Designing a minibinder for a putative acetyltransferase

The target is a putative acetyltransferase from Bacillota, possibly a single domain of the full protein. Its binding site combines the N-terminal strand and another strand with nearby helices and loops.

Target sequence: MKIRKYKQDDCLEIIQLFEDTIKSINSFDYTPIQIDAWLNNHRTPNQWNQLLLSHHTYVAIEDNKVVGFADIDDCGYFDHLYVHKDYQHQGIATLLSDTVEELHLAPIIQTDASITARPFFERRGYQVLQEQHVQCNGIELTNYKMEKKMGPSN

Starting 92-residue minibinder: RTLAEEALEALRASDADDFLYFLRFPATPAGRAEAEAAGRLVETAFNNDTDDEDLKDFQVQFSVKFDLGDGIPPNWELRVRRRLKEDVAREQ

A model of the two together, with the target as the first chain:
């Protein structure tokens, strides 16, 4: 399994992976209306590219394609964690999370985890601070503010 | 070709400024030892190679950690990471 820094050429593939995973995986925990609202984030490819370049963004590569990505900002905000719908349950999310967490950018890492992602972050030692009901294009979605206090490097 | 040779080839071929190669080994004492030996072999071979002008600005570091598994069996995870020397120096 290979992981590398994001580059601009990955952008369209990442957008497709993001959309496909939300439709296929997150749809078990969210209604179709909520999924549609989530996917309609109004980001253009250029806005996606600028966001991913401004964050510490890593991509997982298998079979010469992007099979997952994760990004974290300079303040320790873990923004995205997505694994290709056909590559689930292969430890890819663990490798991506290890990569961005071990950058040691902040003493506390925070994230807003979906219902789907919450158990994964709990197994990694994150704790739920707050259940949140956020508005996305006029539709309410539930997520969880979670944090992990980073200790000295092991 | 061994797993270590395969990793070394990938590290030398990458065009990324930060590139990580992962290998999994059995959750046994022998598996841990094999992961550490492979990691040391790859790190030493890459870092001591002064012949490639395109790679002289990079260095490799390895780590081995226990992975409890998430959808896979528990295993020893070997990570070999190639980074620019200047980026490593900046972090220290």
């Amino acid at each position: 399994m290979k992981i590398r820094k994001y580059k601009q050429d990955d952008c369209l593939e990442i957008i497709q992976l993001f959309e496909d995973t939300i439709k296929s995986i997150n749809s078990f925990d969210y209604t179709p209306i909520q999924i549609d609202a989530w996917l309609n984030n109004h980001r253009t490819p250029n806005q996606w590219n600028q966001l991913l370049l401004s964050h510490h963004t890593y991509v997982a590569i298998e079979d010469n394609k992007v099979v997952g990505f994760a990004d974290i900002d300079d303040c320790g905000y873990f923004d995205h964690l997505y694994v290709h719908k056909d590559y689930q349950h292969q430890g890819i999310a663990t490798l991506l999370s290890d990569t961005v967490e071990e950058l040691h950018l902040a003493p506390i890492i925070q994230t807003d985890a979906s219902i789907t992602a919450r158990p994964f972050f709990e197994r990694r030692g994150y704790q739920v601070l707050q259940e949140q009901h956020v508005q996305c294009n006029g539709i309410e979605l539930t997520n969880y503010k979670m944090e992990k206090k980073m200790g000295p490097s092991n | 070709r061994t797993l270590a040779e395969e990793a070394l080839e990938a590290l030398r071929a990458s065009d990324a400024d930060d590139f990580l190669y992962f290998l999994r080994f059995p959750a046994t004492p022998a598996g841990r030892a094999e992961a550490e030996a492979a990691g040391r072999l790859v790190e030493t071979a890459f870092n001591n190679d002064t012949d490639d002008e395109d790679l002289k600005d990079f260095q490799v570091q390895f780590s081995v950690k226990f992975d409890l598994g998430d959808g896979i069996p528990p295993n020893w995870e070997l990570r070999v990471r190639r980074r620019l020397k200047e980026d490593v120096a900046r972090e220290q």

All structures and binding effects here are model predictions, and experiments might show something different.

The binder's first strand, around residues 18 to 22, pairs through backbone hydrogen bonds with target Met1, Ile3 and Lys5. Two more binder strands and a loop reach the rest of the site. Each variant is built from, and compared with, the best design so far, called the template.

With tyrosine in place of binder Arg81, predicted affinity falls sharply. On the third strand, arginine hydrogen-bonds to target Tyr58, whereas tyrosine rests against target Leu103. New contacts from binder Leu20 and Arg24 apparently cannot compensate, and the change is discarded.

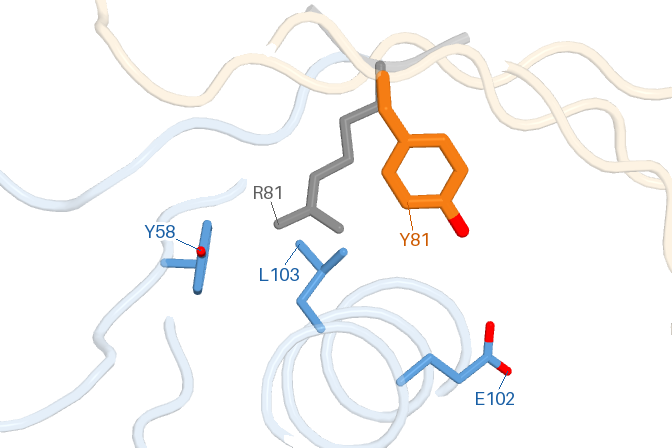
Tyrosine (orange) in place of binder Arg81 (gray), with target Tyr58, Glu102 and Leu103 in blue. These views use one predicted model apiece and draw its polar contacts as dashes; the description keeps to bonds found in a majority of the models.

Asparagine in place of binder Ile72 is predicted to diminish binding greatly. Both side chains lie against target Gln90, but the binder loses contacts elsewhere with target Glu102, Phe120 and Leu95. A polar amide may support this loop less well than isoleucine, which stays.

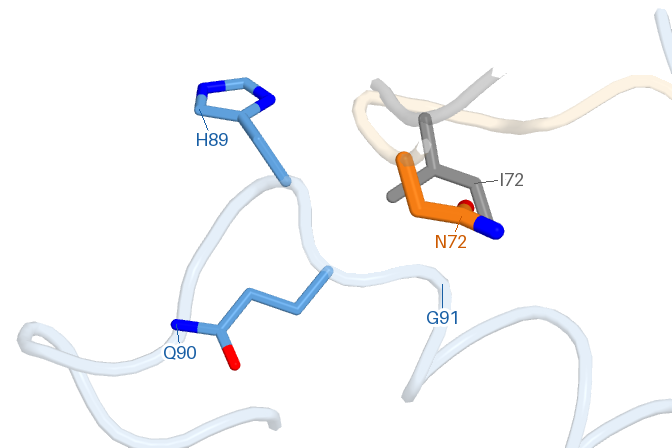
Asparagine in place of binder Ile72, with target His89, Gln90 and Gly91.

The variant with glutamate in place of binder Arg79 is expected to be a much weaker binder. This third-strand arginine forms a salt bridge with target Glu102, while the variant has no reliably predicted binding arrangement. Reversing the charge probably turns attraction into repulsion, and arginine is kept.

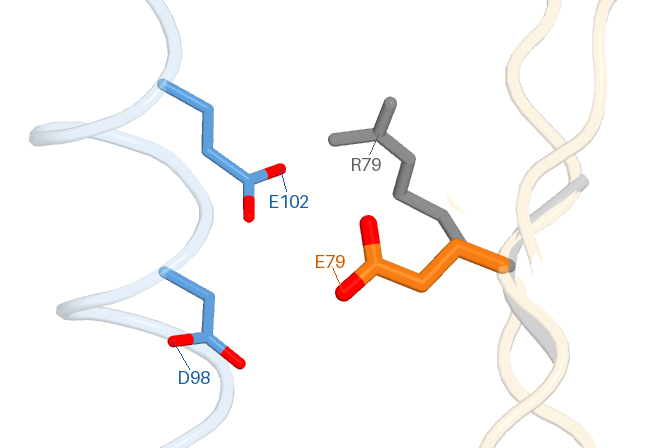
Glutamate in place of binder Arg79, overlaid on the template's pose, with target Asp98 and Glu102.

Serine in place of binder Asp70 makes predicted affinity fall steeply. From its loop, aspartate touches target Phe120 and pairs with the positive charge of target Arg123. The variant cannot be placed with confidence, perhaps because a short, neutral side chain anchors the loop poorly. The template stands.

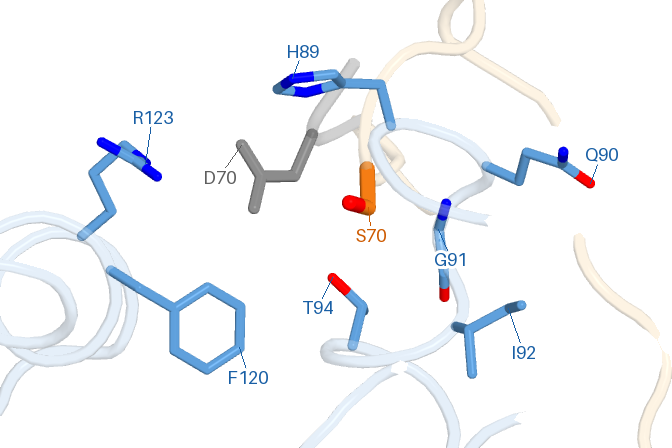
Serine in place of binder Asp70, overlaid on the template's pose, with target Thr94, Phe120 and Arg123.

Asparagine in place of binder Phe22 is predicted to diminish binding severely. This first-strand residue bonds through its backbone to target Met1 and sets its ring against target Ile3 and Leu95. The variant's placement is uncertain, and a small amide likely suits those nonpolar neighbors badly. Phenylalanine remains.

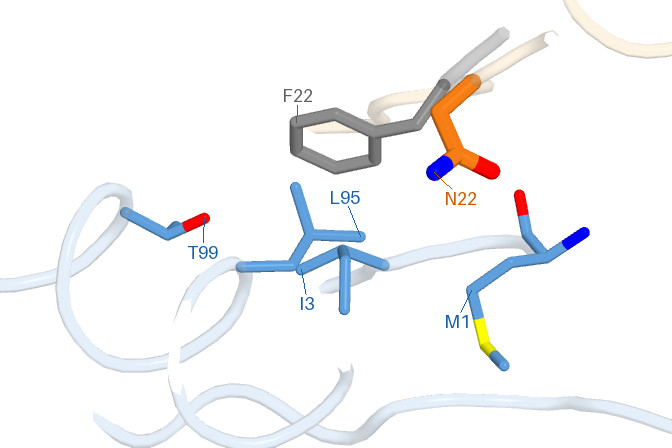
Asparagine in place of binder Phe22, with target Met1, Ile3 and Leu95.

With asparagine in place of binder Lys65 and glutamate in place of Gly71, predicted affinity falls far below the template's. The second-strand lysine forms salt bridges with target Asp98 and Glu102, and the loop glycine only grazes target His89. No dependable complex emerges. Lost charge pairing or reduced loop flexibility could be responsible, and both changes are dropped.

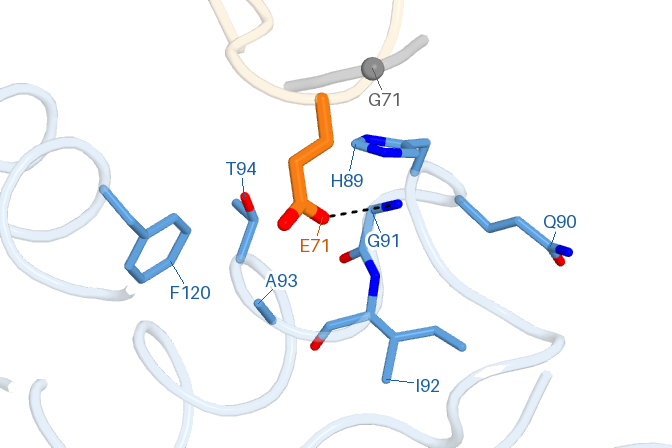
Glutamate in place of binder Gly71, with target His89, Gln90 and Gly91.

Valine in place of binder Ala7 leaves predicted affinity about the same and is not adopted. Neither residue, in the first helix, makes lasting contact with the target. The contacts lost with asparagine at binder position 72 disappear here too, so their loss alone probably does not explain that earlier result.

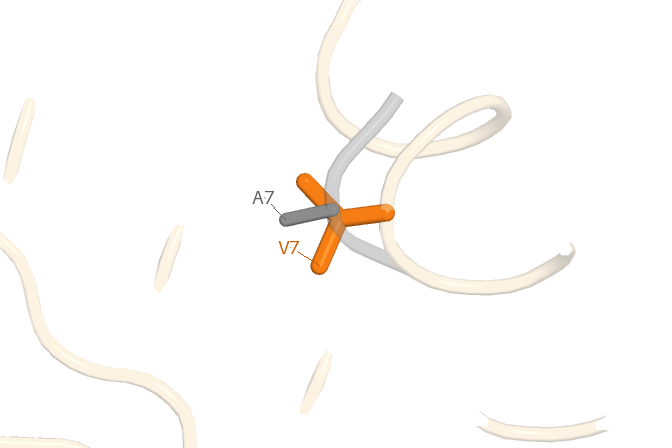
Valine in place of binder Ala7, with no target residue near enough to draw.

Valine in place of binder Asp70 is expected to give a far weaker binder. Where aspartate meets target Phe120 and Arg123, the variant offers no trustworthy arrangement to inspect. Neither a small polar residue nor a nonpolar one substitutes, suggesting that the charge or shape of aspartate matters. It is retained.

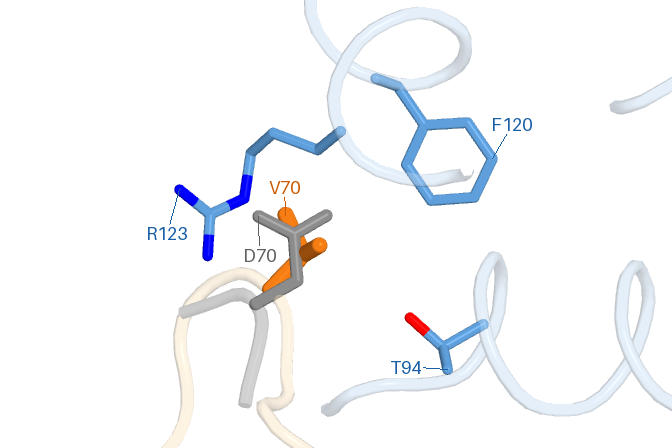
Valine in place of binder Asp70, with target Thr94, Phe120 and Arg123.

Arginine in place of binder Glu77 is predicted to boost binding. On the third strand, glutamate lies against target Leu95 but brings its negative charge close to target Asp98. Arginine preserves the leucine contact and forms a salt bridge with that aspartate. Exchanging repulsion for attraction likely explains the gain, and this variant becomes the template.

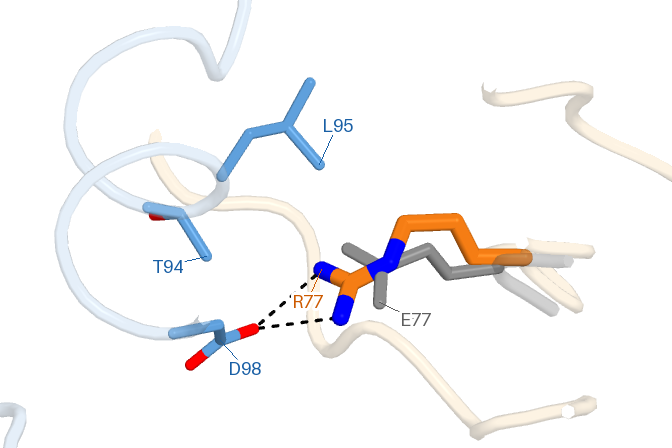
Arginine in place of binder Glu77, with target Thr94, Leu95 and Asp98.

With glutamate in place of binder Asp67, predicted affinity is essentially unchanged. The second-strand aspartate brushes target Thr94, and the longer glutamate also skims target Gly91 and Leu95. Meanwhile, binder Asp70 trades its salt bridge to target Arg123 for contact with Gly91 and hydrogen bonds to Thr94. These shifts may cancel out, and the template is unaltered.

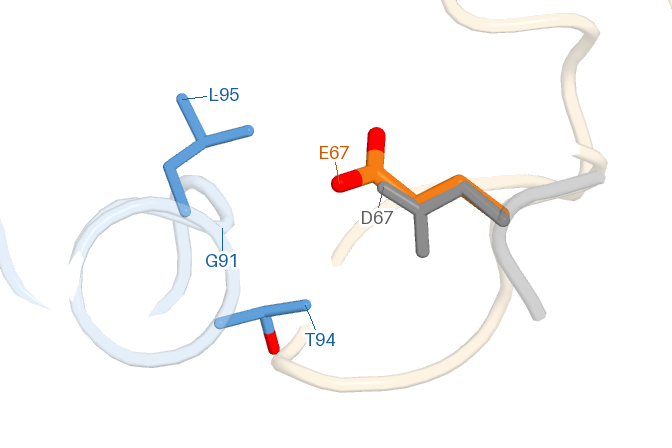
Glutamate in place of binder Asp67, with target Gly91, Thr94 and Leu95.

Leucine in place of binder Phe22 brings a large fall in predicted affinity. The template's phenylalanine sits against target Met1, Ile3 and Leu95, while the variant's position is unresolved. Since leucine is also nonpolar, hydrophobicity alone seems insufficient, and the ring's size or flatness may count. The change is rejected.

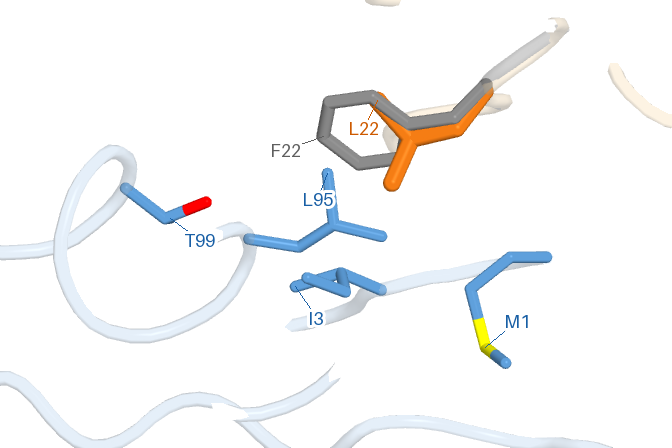
Leucine in place of binder Phe22, overlaid on the template's pose, with target Met1, Ile3 and Leu95.

The variant with phenylalanine in place of binder Leu20 and glutamate in place of Arg40 is expected to be a stronger binder. On the first strand, phenylalanine keeps leucine's backbone bond to target Ile3 and its packing with target Ile3, Tyr58 and Thr99. Position 40, in the second helix, has no persistent target contact before or after. Neither change can be credited separately, and both enter the template.

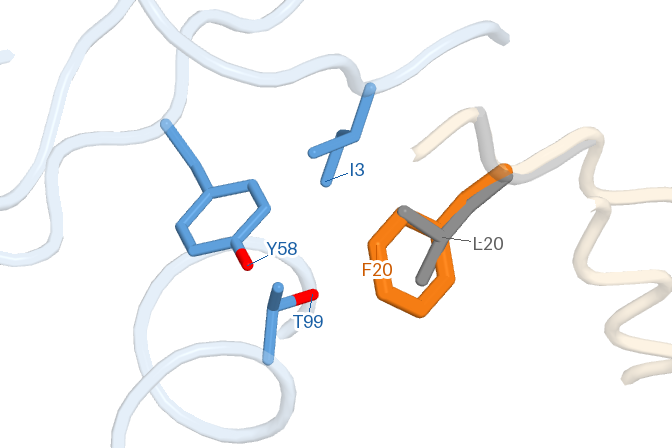
Phenylalanine in place of binder Leu20, with target Ile3, Tyr58 and Thr99.

With methionine in place of the binder's new Phe20, predicted affinity rises. The backbone bond and packing partners are the same, and binder Asp18 now also leans on target Lys5. A flexible, unbranched chain may fit this surface more easily than a rigid ring. Methionine is carried forward.

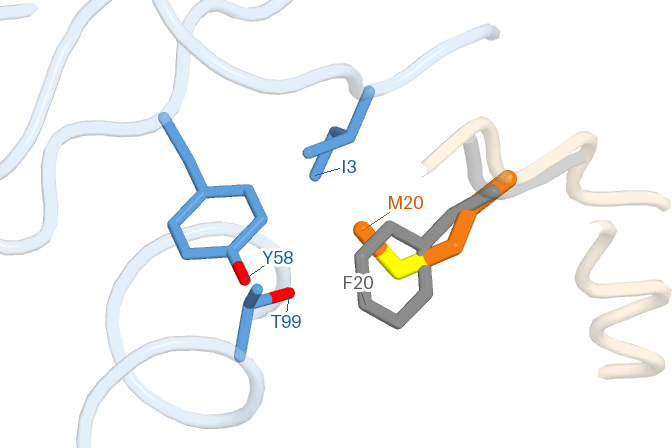
Methionine in place of binder Phe20, with target Ile3, Tyr58 and Thr99.

Tryptophan in place of binder Phe22, together with valine in place of Ile72, is predicted to diminish binding greatly. Tryptophan still meets target Met1, Ile3 and Leu95, and valine still meets target Gln90. The contacts do not explain the loss or show which change causes it, and neither is kept.

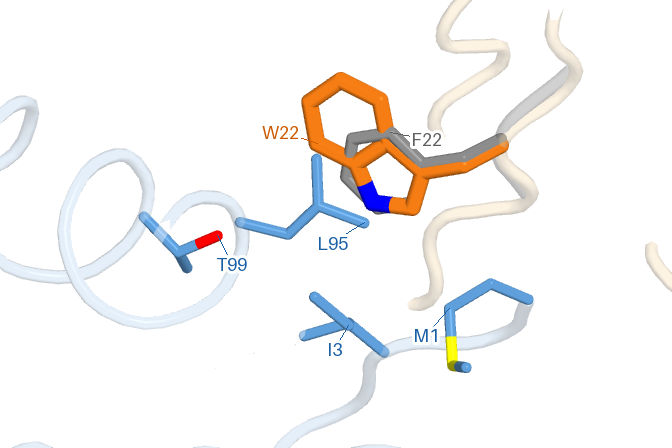
Tryptophan in place of binder Phe22, with target Met1, Ile3 and Leu95.

Serine in place of binder Tyr21 is expected to make a weaker binder. The first-strand tyrosine lies against target Lys2, whereas serine hardly reaches that residue or target Met1. Binder Asp18 and Phe22 also lose their packing with target Lys5 and Met1, respectively. The ring may help seat the whole strand, and it stays.

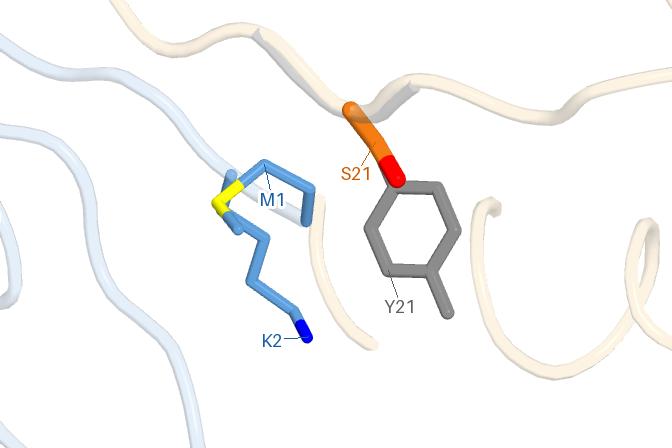
Serine in place of binder Tyr21, with target Met1 and Lys2.

With tyrosine in place of binder Asp18 and tryptophan in place of Tyr21, predicted affinity falls sharply. In the template, aspartate pairs with the backbone of target Lys5 and hydrogen-bonds to target Tyr58, while tyrosine contacts target Lys2. The variant has no convincing binding mode. Added bulk or a lost hydrogen bond could be the cause, and the pair is set aside.

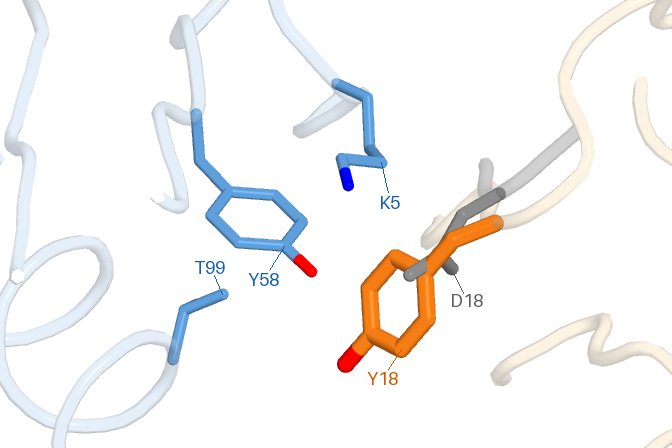
Tyrosine in place of binder Asp18, with target Lys5, Tyr58 and Thr99.

The best design overall carries methionine in place of Leu20, glutamate in place of Arg40 and arginine in place of Glu77. It is expected to be a much stronger binder than the starting design, and its interface is predicted with confidence.

Final sequence: RTLAEEALEALRASDADDFMYFLRFPATPAGRAEAEAAGELVETAFNNDTDDEDLKDFQVQFSVKFDLGDGIPPNWRLRVRRRLKEDVAREQ

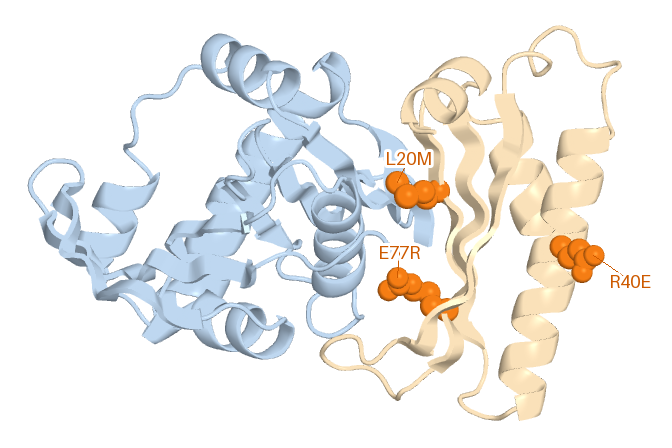
The final complex, with the target pale blue, the binder pale orange and side chains that differ from the start as orange spheres.

Against this target, the predictions favor a binder strand paired with the target's N-terminal strand. It carries aspartate at 18, a nonpolar residue at 20 (methionine over phenylalanine), tyrosine at 21 and phenylalanine at 22. They also favor positive side chains facing target Asp98 and Glu102, clearly arginine at binder positions 77 and 79 and possibly lysine at 65. The binder's loop does best with Asp70 and Ile72, and its Arg81 is preferred to tyrosine. The changes to avoid, by these predictions, are acidic residues opposite the target's acidic patch, smaller side chains at binder positions 21 and 22, and neutral replacements for binder Asp70.